Fitting a minibinder to the protein component of ribonuclease P

How does a small helical protein grip a surface that mixes positive charge with greasy patches? This site, on the ribonuclease P protein component from Bacillota, offers arginines and lysine alongside tyrosines, valines and alanines. A binder has to cover the nonpolar parts without stranding the polar ones.

The target sequence: MIRSEKASGRLPTLKKRAEFARVYARGKYKAGRLLVLYGLPNGRAVARFGLVVGRGVGSAVVRNRVRRRLREIFRRHRNAFKEGYDYVVVARQAAAGEGSRSLEQELLRAAKIIGVIKDAQGDRHLH

The starting binder, 65 residues long: ESEEELERAVEEFEEFLKENPDFEENMEKKRSVLDRLIEAGDDELIDRLMEIGADYLANSEGGEQ

Folding the sequences together gives this model.
Amino acid sequence: MIRSEKASGRLPTLKKRAEFARVYARGKYKAGRLLVLYGLPNGRAVARFGLVVGRGVGSAVVRNRVRRRLREIFRRHRNAFKEGYDYVVVARQAAAGEGSRSLEQELLRAAKIIGVIKDAQGDRHLH
Amino acid sequence: ESEEELERAVEEFEEFLKENPDFEENMEKKRSVLDRLIEAGDDELIDRLMEIGADYLANSEGGEQ
Repeated sequence: MIRSEKASGRLPTLKKRAEFARVYARGKYKAGRLLVLYGLPNGRAVARFGLVVGRGVGSAVVRNRVRRRLREIFRRHRNAFKEGYDYVVVARQAAAGEGSRSLEQELLRAAKIIGVIKDAQGDRHLH
Repeated sequence: ESEEELERAVEEFEEFLKENPDFEENMEKKRSVLDRLIEAGDDELIDRLMEIGADYLANSEGGEQ
């Protein structure tokens, strides 16, 4: 159920065809073995997220599982991603056979490569 | 740009994918065709191109070794 602003678990999402198309056409991207991550500045104050799991990934049950895993990973790491970007992740076939940890590691690596991870902030705990 | 020209562009891109192993070149061609479709506002061809691209990404191994 949509919650307007109170829950930390709410994930703003892309919904319109035109929003996905613009990210594909103009966003920076990094492809890995399990997924491709796109990022495009959106002119807004917040980050928004889109997930694409095509038919090549598997059956409907498999696709729904991969989509749920990717959504959870985005939700868990939402604060690590720069605000003001539209992100789209496209699952590749190999994602069907991988656990959430592998998907998470690749997603975060891709995000770092295209420069959409926030700087370490007063959290010298990371070094 | 006419619908026939845009439809041909999508078909040519799909054929180009079959022959070209260069992942980055394929992604840039997709970007170019998609821009034309967005400018024209051709929702059906946009959907088709995005499906072609998603299928390509799912089934290809290019981009990262």

All structures and binding outcomes here come from a model, and experiments might show something different.

At the start, the binder's second helix lies along the target from Ala21 to Ala31. Its third helix runs from the target's Arg17 to Val90 and Gln93, and its tail meets the target's Arg92. Each trial alters the reference, meaning the best design so far. Substituted residues always belong to the binder, and the partners they touch belong to the target.

What happens with phenylalanine in place of Lys30 and methionine in place of Leu57? Lys30 hydrogen-bonds to the target's Tyr38, while Leu57 rests on Val36 and Val90 and bonds through its backbone to Arg92.

Prediction: The pair scores far below the reference. The binder shifts position, with Phe30 against the target's Tyr24 and Met57 only grazing Ala21. Either substitution could be responsible.

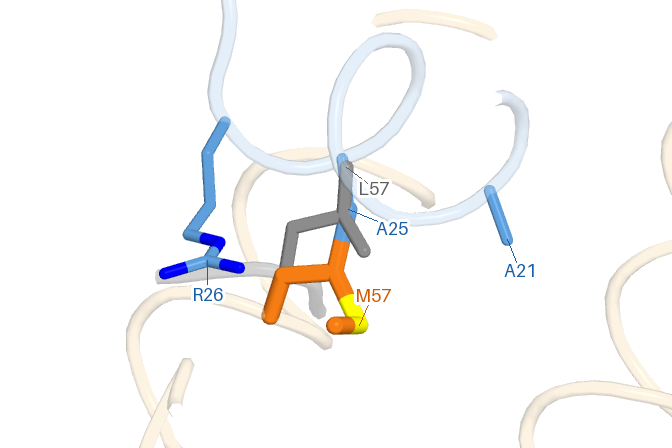
Methionine in place of Leu57 near the target's Ala21, Ala25 and Arg26, with the old binder laid onto the new pose (old side chain gray, new orange, target residues blue). Only one of the repeated predictions is pictured each time, with dashes for its possible hydrogen bonds; the description keeps to bonds found in a majority of the models.

What about methionine in place of Leu57 alone, at that same contact with the target's Val36, Val90 and Arg92?

Prediction: Predicted affinity decreases sharply. Methionine keeps those partners, and the binder even adds contacts through Phe23 and Glu24's neighbour on the helix, Glu28. The contacts do not explain the drop, though a more flexible chain may cost more to hold still.

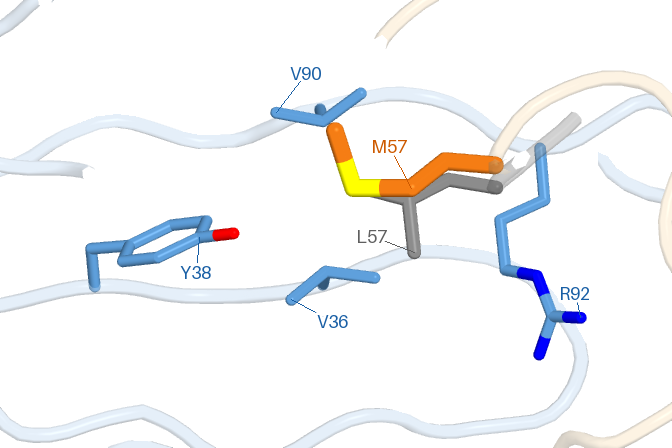
Methionine in place of Leu57, with the target's Val36, Tyr38, Val90 and Arg92.

And phenylalanine alone in place of Lys30, the partner of the target's Tyr38?

Prediction: This variant is expected to be a much weaker binder. The pose changes and Phe30 finds no lasting partner. In this setting, the lysine's hydrogen bond may help position the helix.

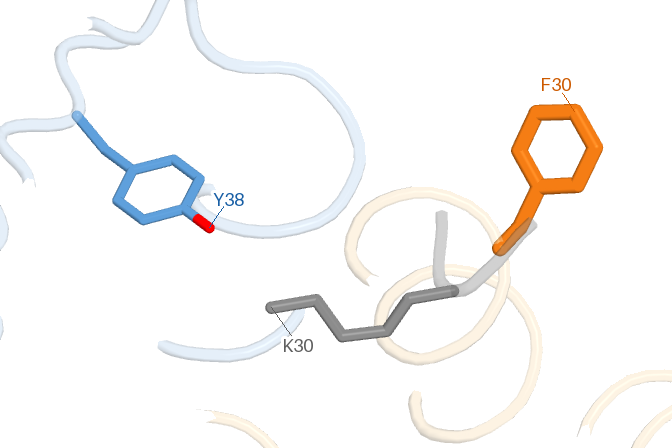
Phenylalanine in place of Lys30, with the target's Tyr38.

How does threonine fare in place of Ala54, a third-helix residue that only brushes the target's Val52?

Prediction: Predicted affinity increases, and this design becomes the reference. Thr54 sits against Val52, so its slightly larger, branched side chain probably fills space that alanine leaves empty.

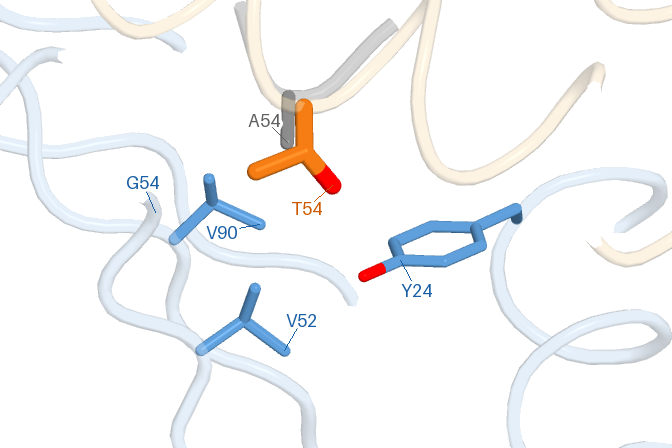
Threonine in place of Ala54, with the target's Tyr24, Val52, Gly54 and Val90.

What does tyrosine do in place of Phe23, whose ring lies on the target's Ala31?

Prediction: The substitution is predicted to weaken binding greatly. The ring stays on Ala31, but the binder's Asp43 loses its salt bridge to Arg17, and Ser60 loses a hydrogen bond to Arg92. The added hydroxyl may be awkward to accommodate, though the contacts give no direct cause.

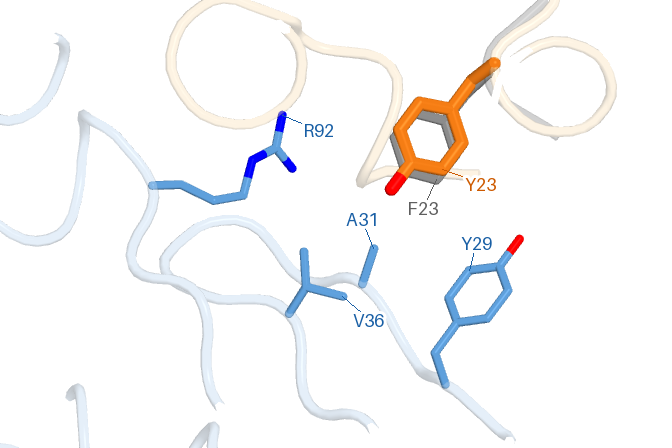
Tyrosine in place of Phe23, with the target's Tyr29, Ala31, Val36 and Arg92.

What follows from alanine in place of Glu24 and asparagine in place of Arg31? Glu24 hydrogen-bonds to the target's Tyr29. Arg31 bonds to the backbone of Tyr24, Ala25 and Gly27 and leans on Arg26 and Tyr29.

Prediction: The design scores far below the reference, and the model cannot place it with confidence. Both new side chains are probably too short to keep the old bonds, but their effects cannot be separated.

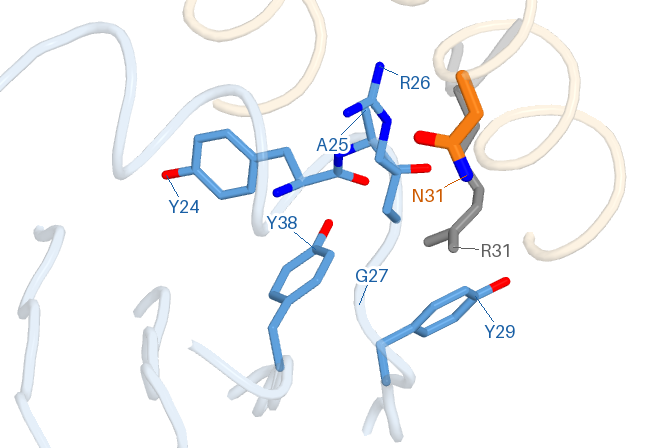
Asparagine in place of Arg31, laid onto the earlier pose, with the target's Tyr24 to Gly27 and Tyr29.

What about methionine in place of Leu34 and phenylalanine in place of Gly63? Leu34 covers the target's Ala21, Tyr24 and Ala25, while Gly63, in the tail, skims Lys30 and Ala31 of the target.

Prediction: A much weaker binder is expected. Phe63 reaches the target's Gly32, Arg33 and Arg92, but Met34 misses Tyr24. The binder also loses Arg31's bond to Tyr24 and Asp43's salt bridge. Poorer fit along the helix may outweigh the tail's gains, although either substitution could be at fault.

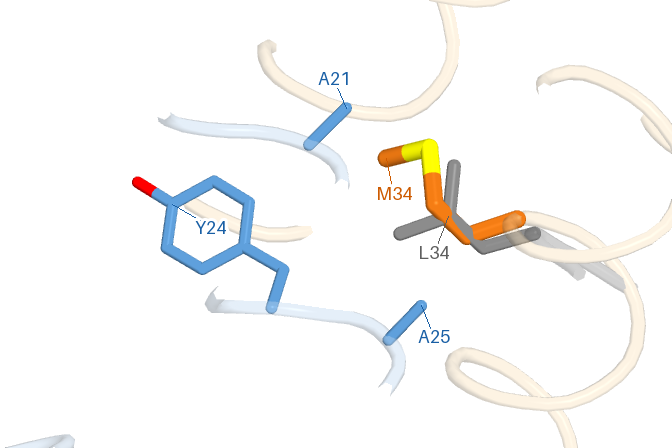
Methionine in place of Leu34, with the target's Ala21, Tyr24 and Ala25.

How do phenylalanine in place of Lys30 and isoleucine in place of Ala58 behave together? Lys30 bonds to the target's Tyr38. Ala58 touches Gly56 and shares a backbone hydrogen bond with Gln93.

Prediction: Predicted affinity decreases steeply. The binder docks differently, putting Phe30 on the target's Tyr24 and Ile58 on Phe20. Phe30 alone also displaces the binder, so this says little about isoleucine.

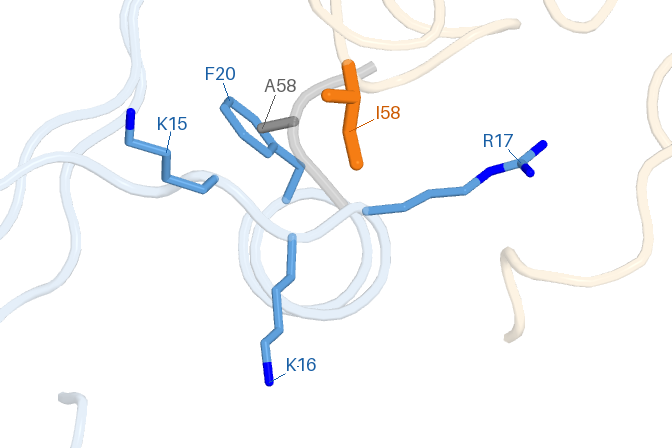
Isoleucine in place of Ala58, with the old binder laid onto the new pose, near the target's Lys15, Lys16, Arg17 and Phe20.

What happens with histidine in place of Arg31, which bonds to the target's backbone at Tyr24, Ala25 and Gly27?

Prediction: Histidine is predicted to weaken binding substantially. It touches Ala25 and Tyr29 but keeps only the bond to Tyr24. Arginine's long reach and spread of hydrogen-bond donors probably suit this cluster of backbone carbonyls better than a compact ring does.

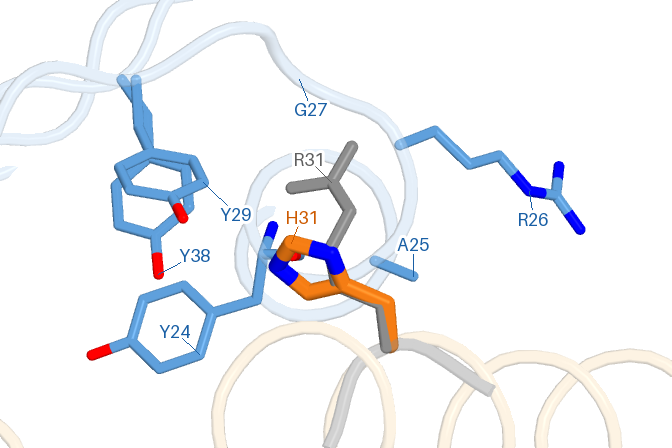
Histidine in place of Arg31, with the target's Tyr24 to Gly27 and Tyr29.

And isoleucine in place of Arg31, with methionine in place of Leu57? The arginine holds that same stretch of target backbone, and the leucine lies on Val36 and Val90.

Prediction: This pair scores far below the reference, with no reliable placement on the target. Isoleucine's side chain cannot donate hydrogen bonds, a likely problem, though Met57 has also scored poorly alone.

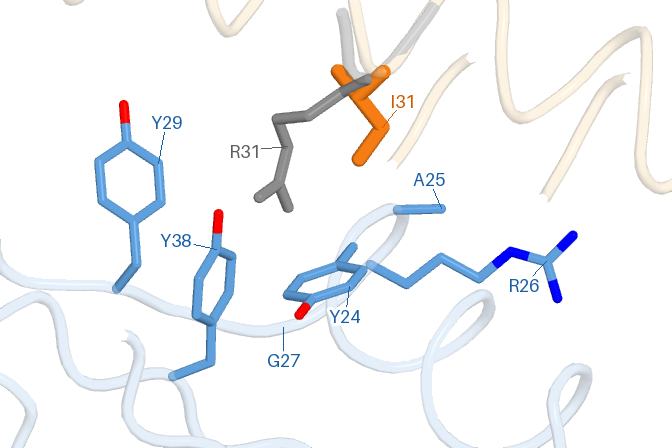
Isoleucine in place of Arg31, laid onto the earlier pose, with the target's Tyr24 to Gly27 and Tyr29.

What comes of methionine in place of Leu57 with isoleucine in place of Ala58? Between them, the old residues touch the target's Val36, Val90 and Gly56, with backbone bonds to Arg92 and Gln93.

Prediction: The pair is predicted to strengthen binding and becomes the reference. The backbone bonds survive, Met57 adds the target's Tyr24 and Tyr38, and Ile58 adds Gly54 and Arg92, while some binder contacts at Arg31 and Asp43 lapse. Both substitutions have appeared in poorer designs, so they may fill this surface well only together, perhaps helped by Thr54.

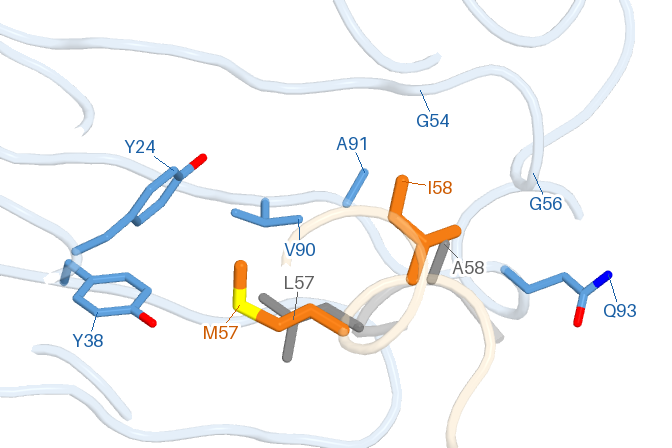
Methionine in place of Leu57 and isoleucine in place of Ala58, with the target's Tyr24, Tyr38, Gly54, Gly56, Val90 and Gln93.

What about phenylalanine in place of Lys30 with lysine in place of Glu61? Lys30 still bonds to the target's Tyr38, and Glu61 makes only glancing contact with Arg92.

Prediction: The design scores above the reference and replaces it. Phe30 lies against the target's Tyr24, which also gains hydrogen bonds from the binder's Thr54 and, at its backbone, Arg31; the latter lets go of Ala25. Lys61 remains marginal. The rebuilt third helix may now hold the pose that Phe30 upsets in earlier designs, but a contribution from Lys61 cannot be excluded.

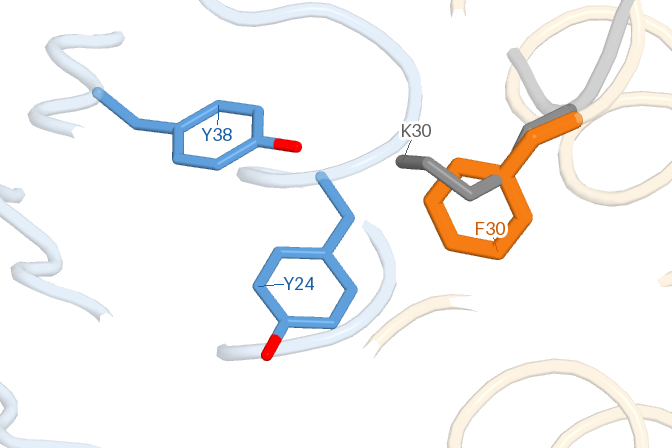
Phenylalanine in place of Lys30, with the target's Tyr24 and Tyr38.

How do lysine in place of Glu39 and valine in place of Ile58 fare? Glu39 forms a salt bridge with the target's Arg26, and Ile58 covers Gly54, Gly56 and Arg92.

Prediction: Predicted affinity is essentially unchanged, so the reference stays. Lys39 hardly meets Arg26, and Val58 gives up only Gly54. The salt bridge seems dispensable, perhaps because the binder's Asp35 also pairs with Arg26.

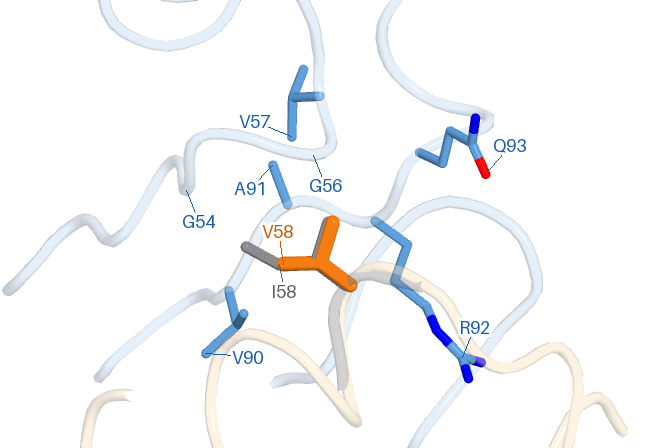
Valine in place of Ile58, with the target's Gly54, Gly56, Arg92 and Gln93.

What happens with serine in place of Asn59 and tryptophan in place of Glu64? Asn59 brushes the target's Gly56 and Gln93, while Glu64 rests on Gly32 and Arg33.

Prediction: The variant scores about level with the reference, which is kept. Ser59 has no steady partner, and Trp64 touches the same residues as glutamate. These positions are probably too peripheral for size to matter much.

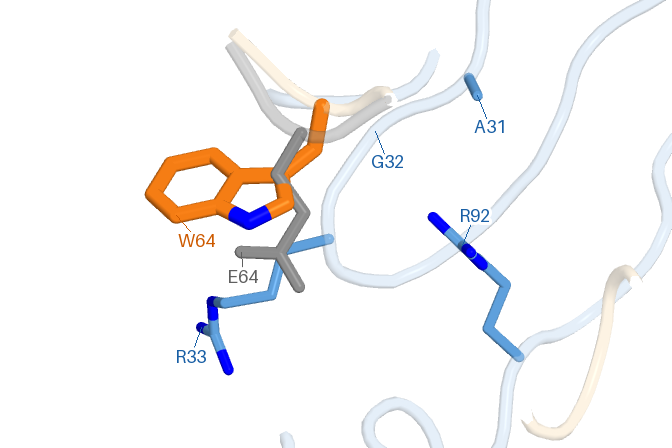
Tryptophan in place of Glu64, with the target's Ala31, Gly32, Arg33 and Arg92.

What about lysine in place of Asp35, which pairs with the target's Arg26, and phenylalanine in place of Glu64, beside Gly32 and Arg33?

Prediction: Binding is expected to stay much the same, and neither is carried forward. Lys35 trades the salt bridge for contact with Ala25, and Phe64 keeps the old partners. The binder's Glu39 remains available to Arg26, which may cushion the loss.

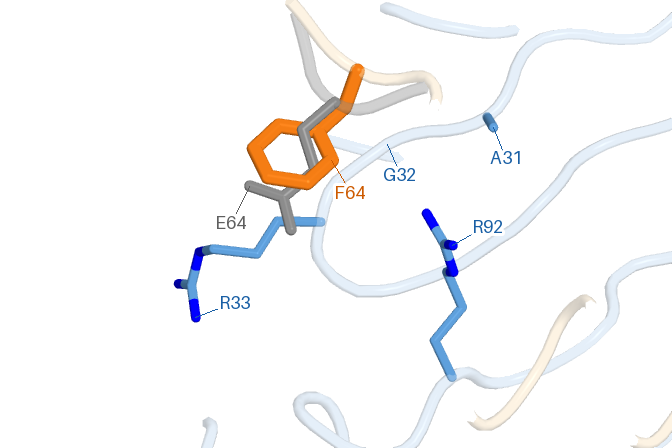
Phenylalanine in place of Glu64, with the target's Ala31, Gly32, Arg33 and Arg92.

What follows from glutamate in place of Arg31 and glutamine in place of Leu34? Arg31 bonds to the target's backbone at Tyr24 and Gly27, and Leu34 covers Ala21, Tyr24 and Ala25.

Prediction: Predicted affinity decreases dramatically, and no dependable pose emerges. A negative charge facing carbonyl oxygens and an amide on a nonpolar patch are both plausible causes.

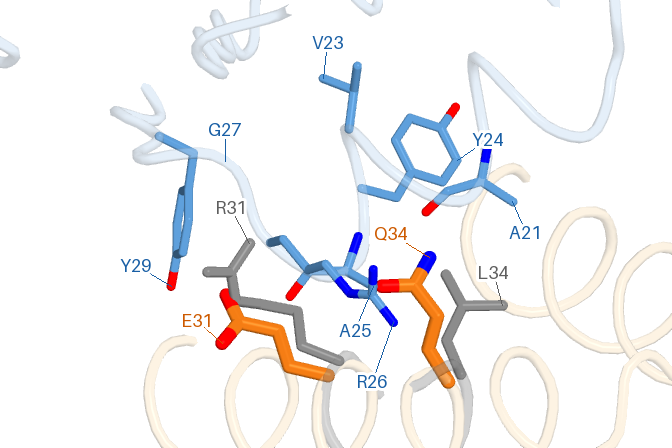
Glutamate in place of Arg31 and glutamine in place of Leu34, laid onto the earlier pose, with the target's Ala21, Tyr24, Ala25 and Gly27.

How do arginine in place of Asp47 and valine in place of Thr54 behave? Asp47 forms a salt bridge with the target's Arg17, and Thr54 hydrogen-bonds to Tyr24.

Prediction: The score hardly moves, leaving the reference in place. Arg47 still touches Arg17, and the binder's Asp43 takes over the salt bridge. Val54 rests on Tyr24, suggesting that threonine's shape matters more than its hydroxyl.

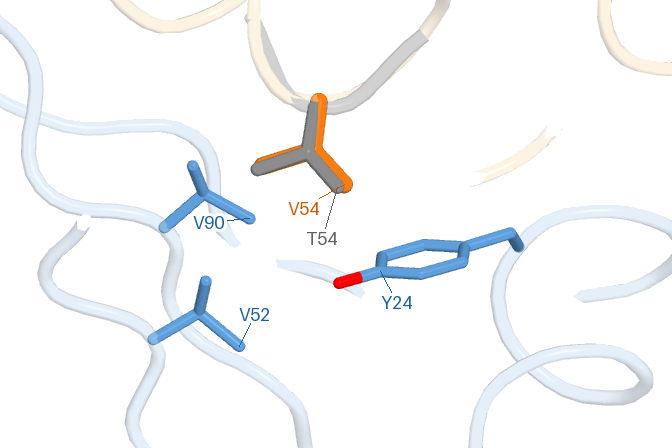
Valine in place of Thr54, with the target's Tyr24, Val52 and Val90.

What about arginine in place of Leu34 and asparagine in place of Ile38? Both old residues cover the target's Ala21, with Leu34 also on Tyr24 and Ala25, and Ile38 on Arg22.

Prediction: These substitutions are predicted to weaken binding severely. Arg34 bonds to the backbone of Ala21 but misses Tyr24, and Asn38 keeps no stable contact. The binder also loses Arg31's bond to Tyr24 and Glu39's salt bridge. A new hydrogen bond probably cannot repay the lost nonpolar cover.

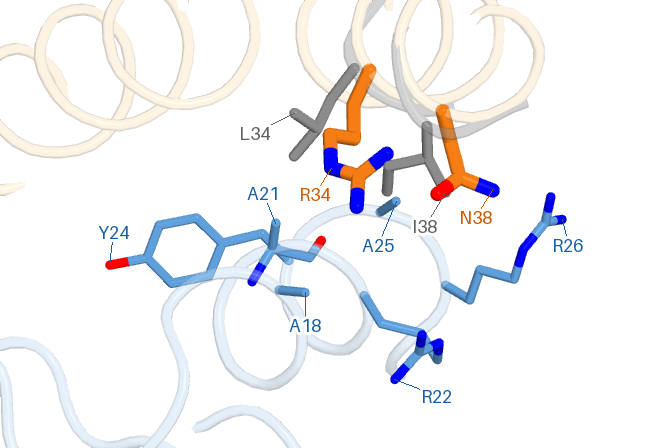
Arginine in place of Leu34 and asparagine in place of Ile38, with the target's Ala21, Arg22, Tyr24 and Ala25.

The best design overall carries Phe30, Thr54, Met57, Ile58 and Lys61. It scores far above the start, with a confidently modelled interface.

Its sequence: ESEEELERAVEEFEEFLKENPDFEENMEKFRSVLDRLIEAGDDELIDRLMEIGTDYMINSKGGEQ

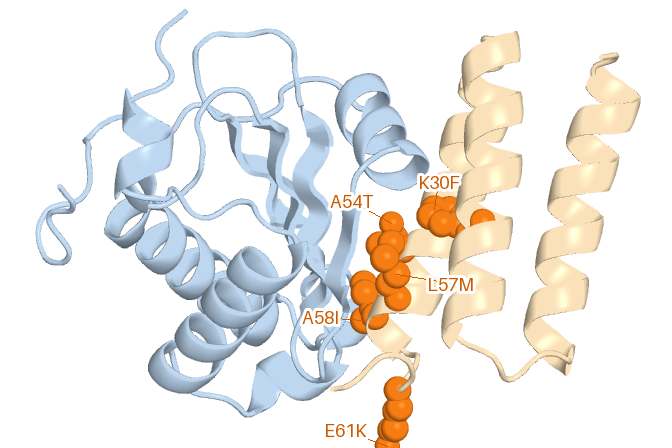
The final complex, with the target pale blue, the binder pale orange and the side chains that differ from the start as orange spheres.

The predictions favor a binder that surrounds the target's Tyr24 and covers the nearby nonpolar surface. On the binder, that means leucine at 34 and isoleucine at 38 over the target's Ala21, a small branched residue such as threonine or valine at 54, and methionine at 57 paired with isoleucine or valine at 58. Phenylalanine at 30 is favored only in a design that also has that third helix and Lys61. Phenylalanine is preferred over tyrosine at 23, and arginine at 31 appears to be the key polar anchor, bonding to the target's backbone.

The binder's acids facing Arg17 and Arg26 look individually replaceable when a neighbouring acid remains, and aromatic bulk at 64 brings no predicted gain. The predictions argue against replacing Arg31, putting polar residues at 34 and 38, or introducing Phe30 or Met57 without their supporting substitutions.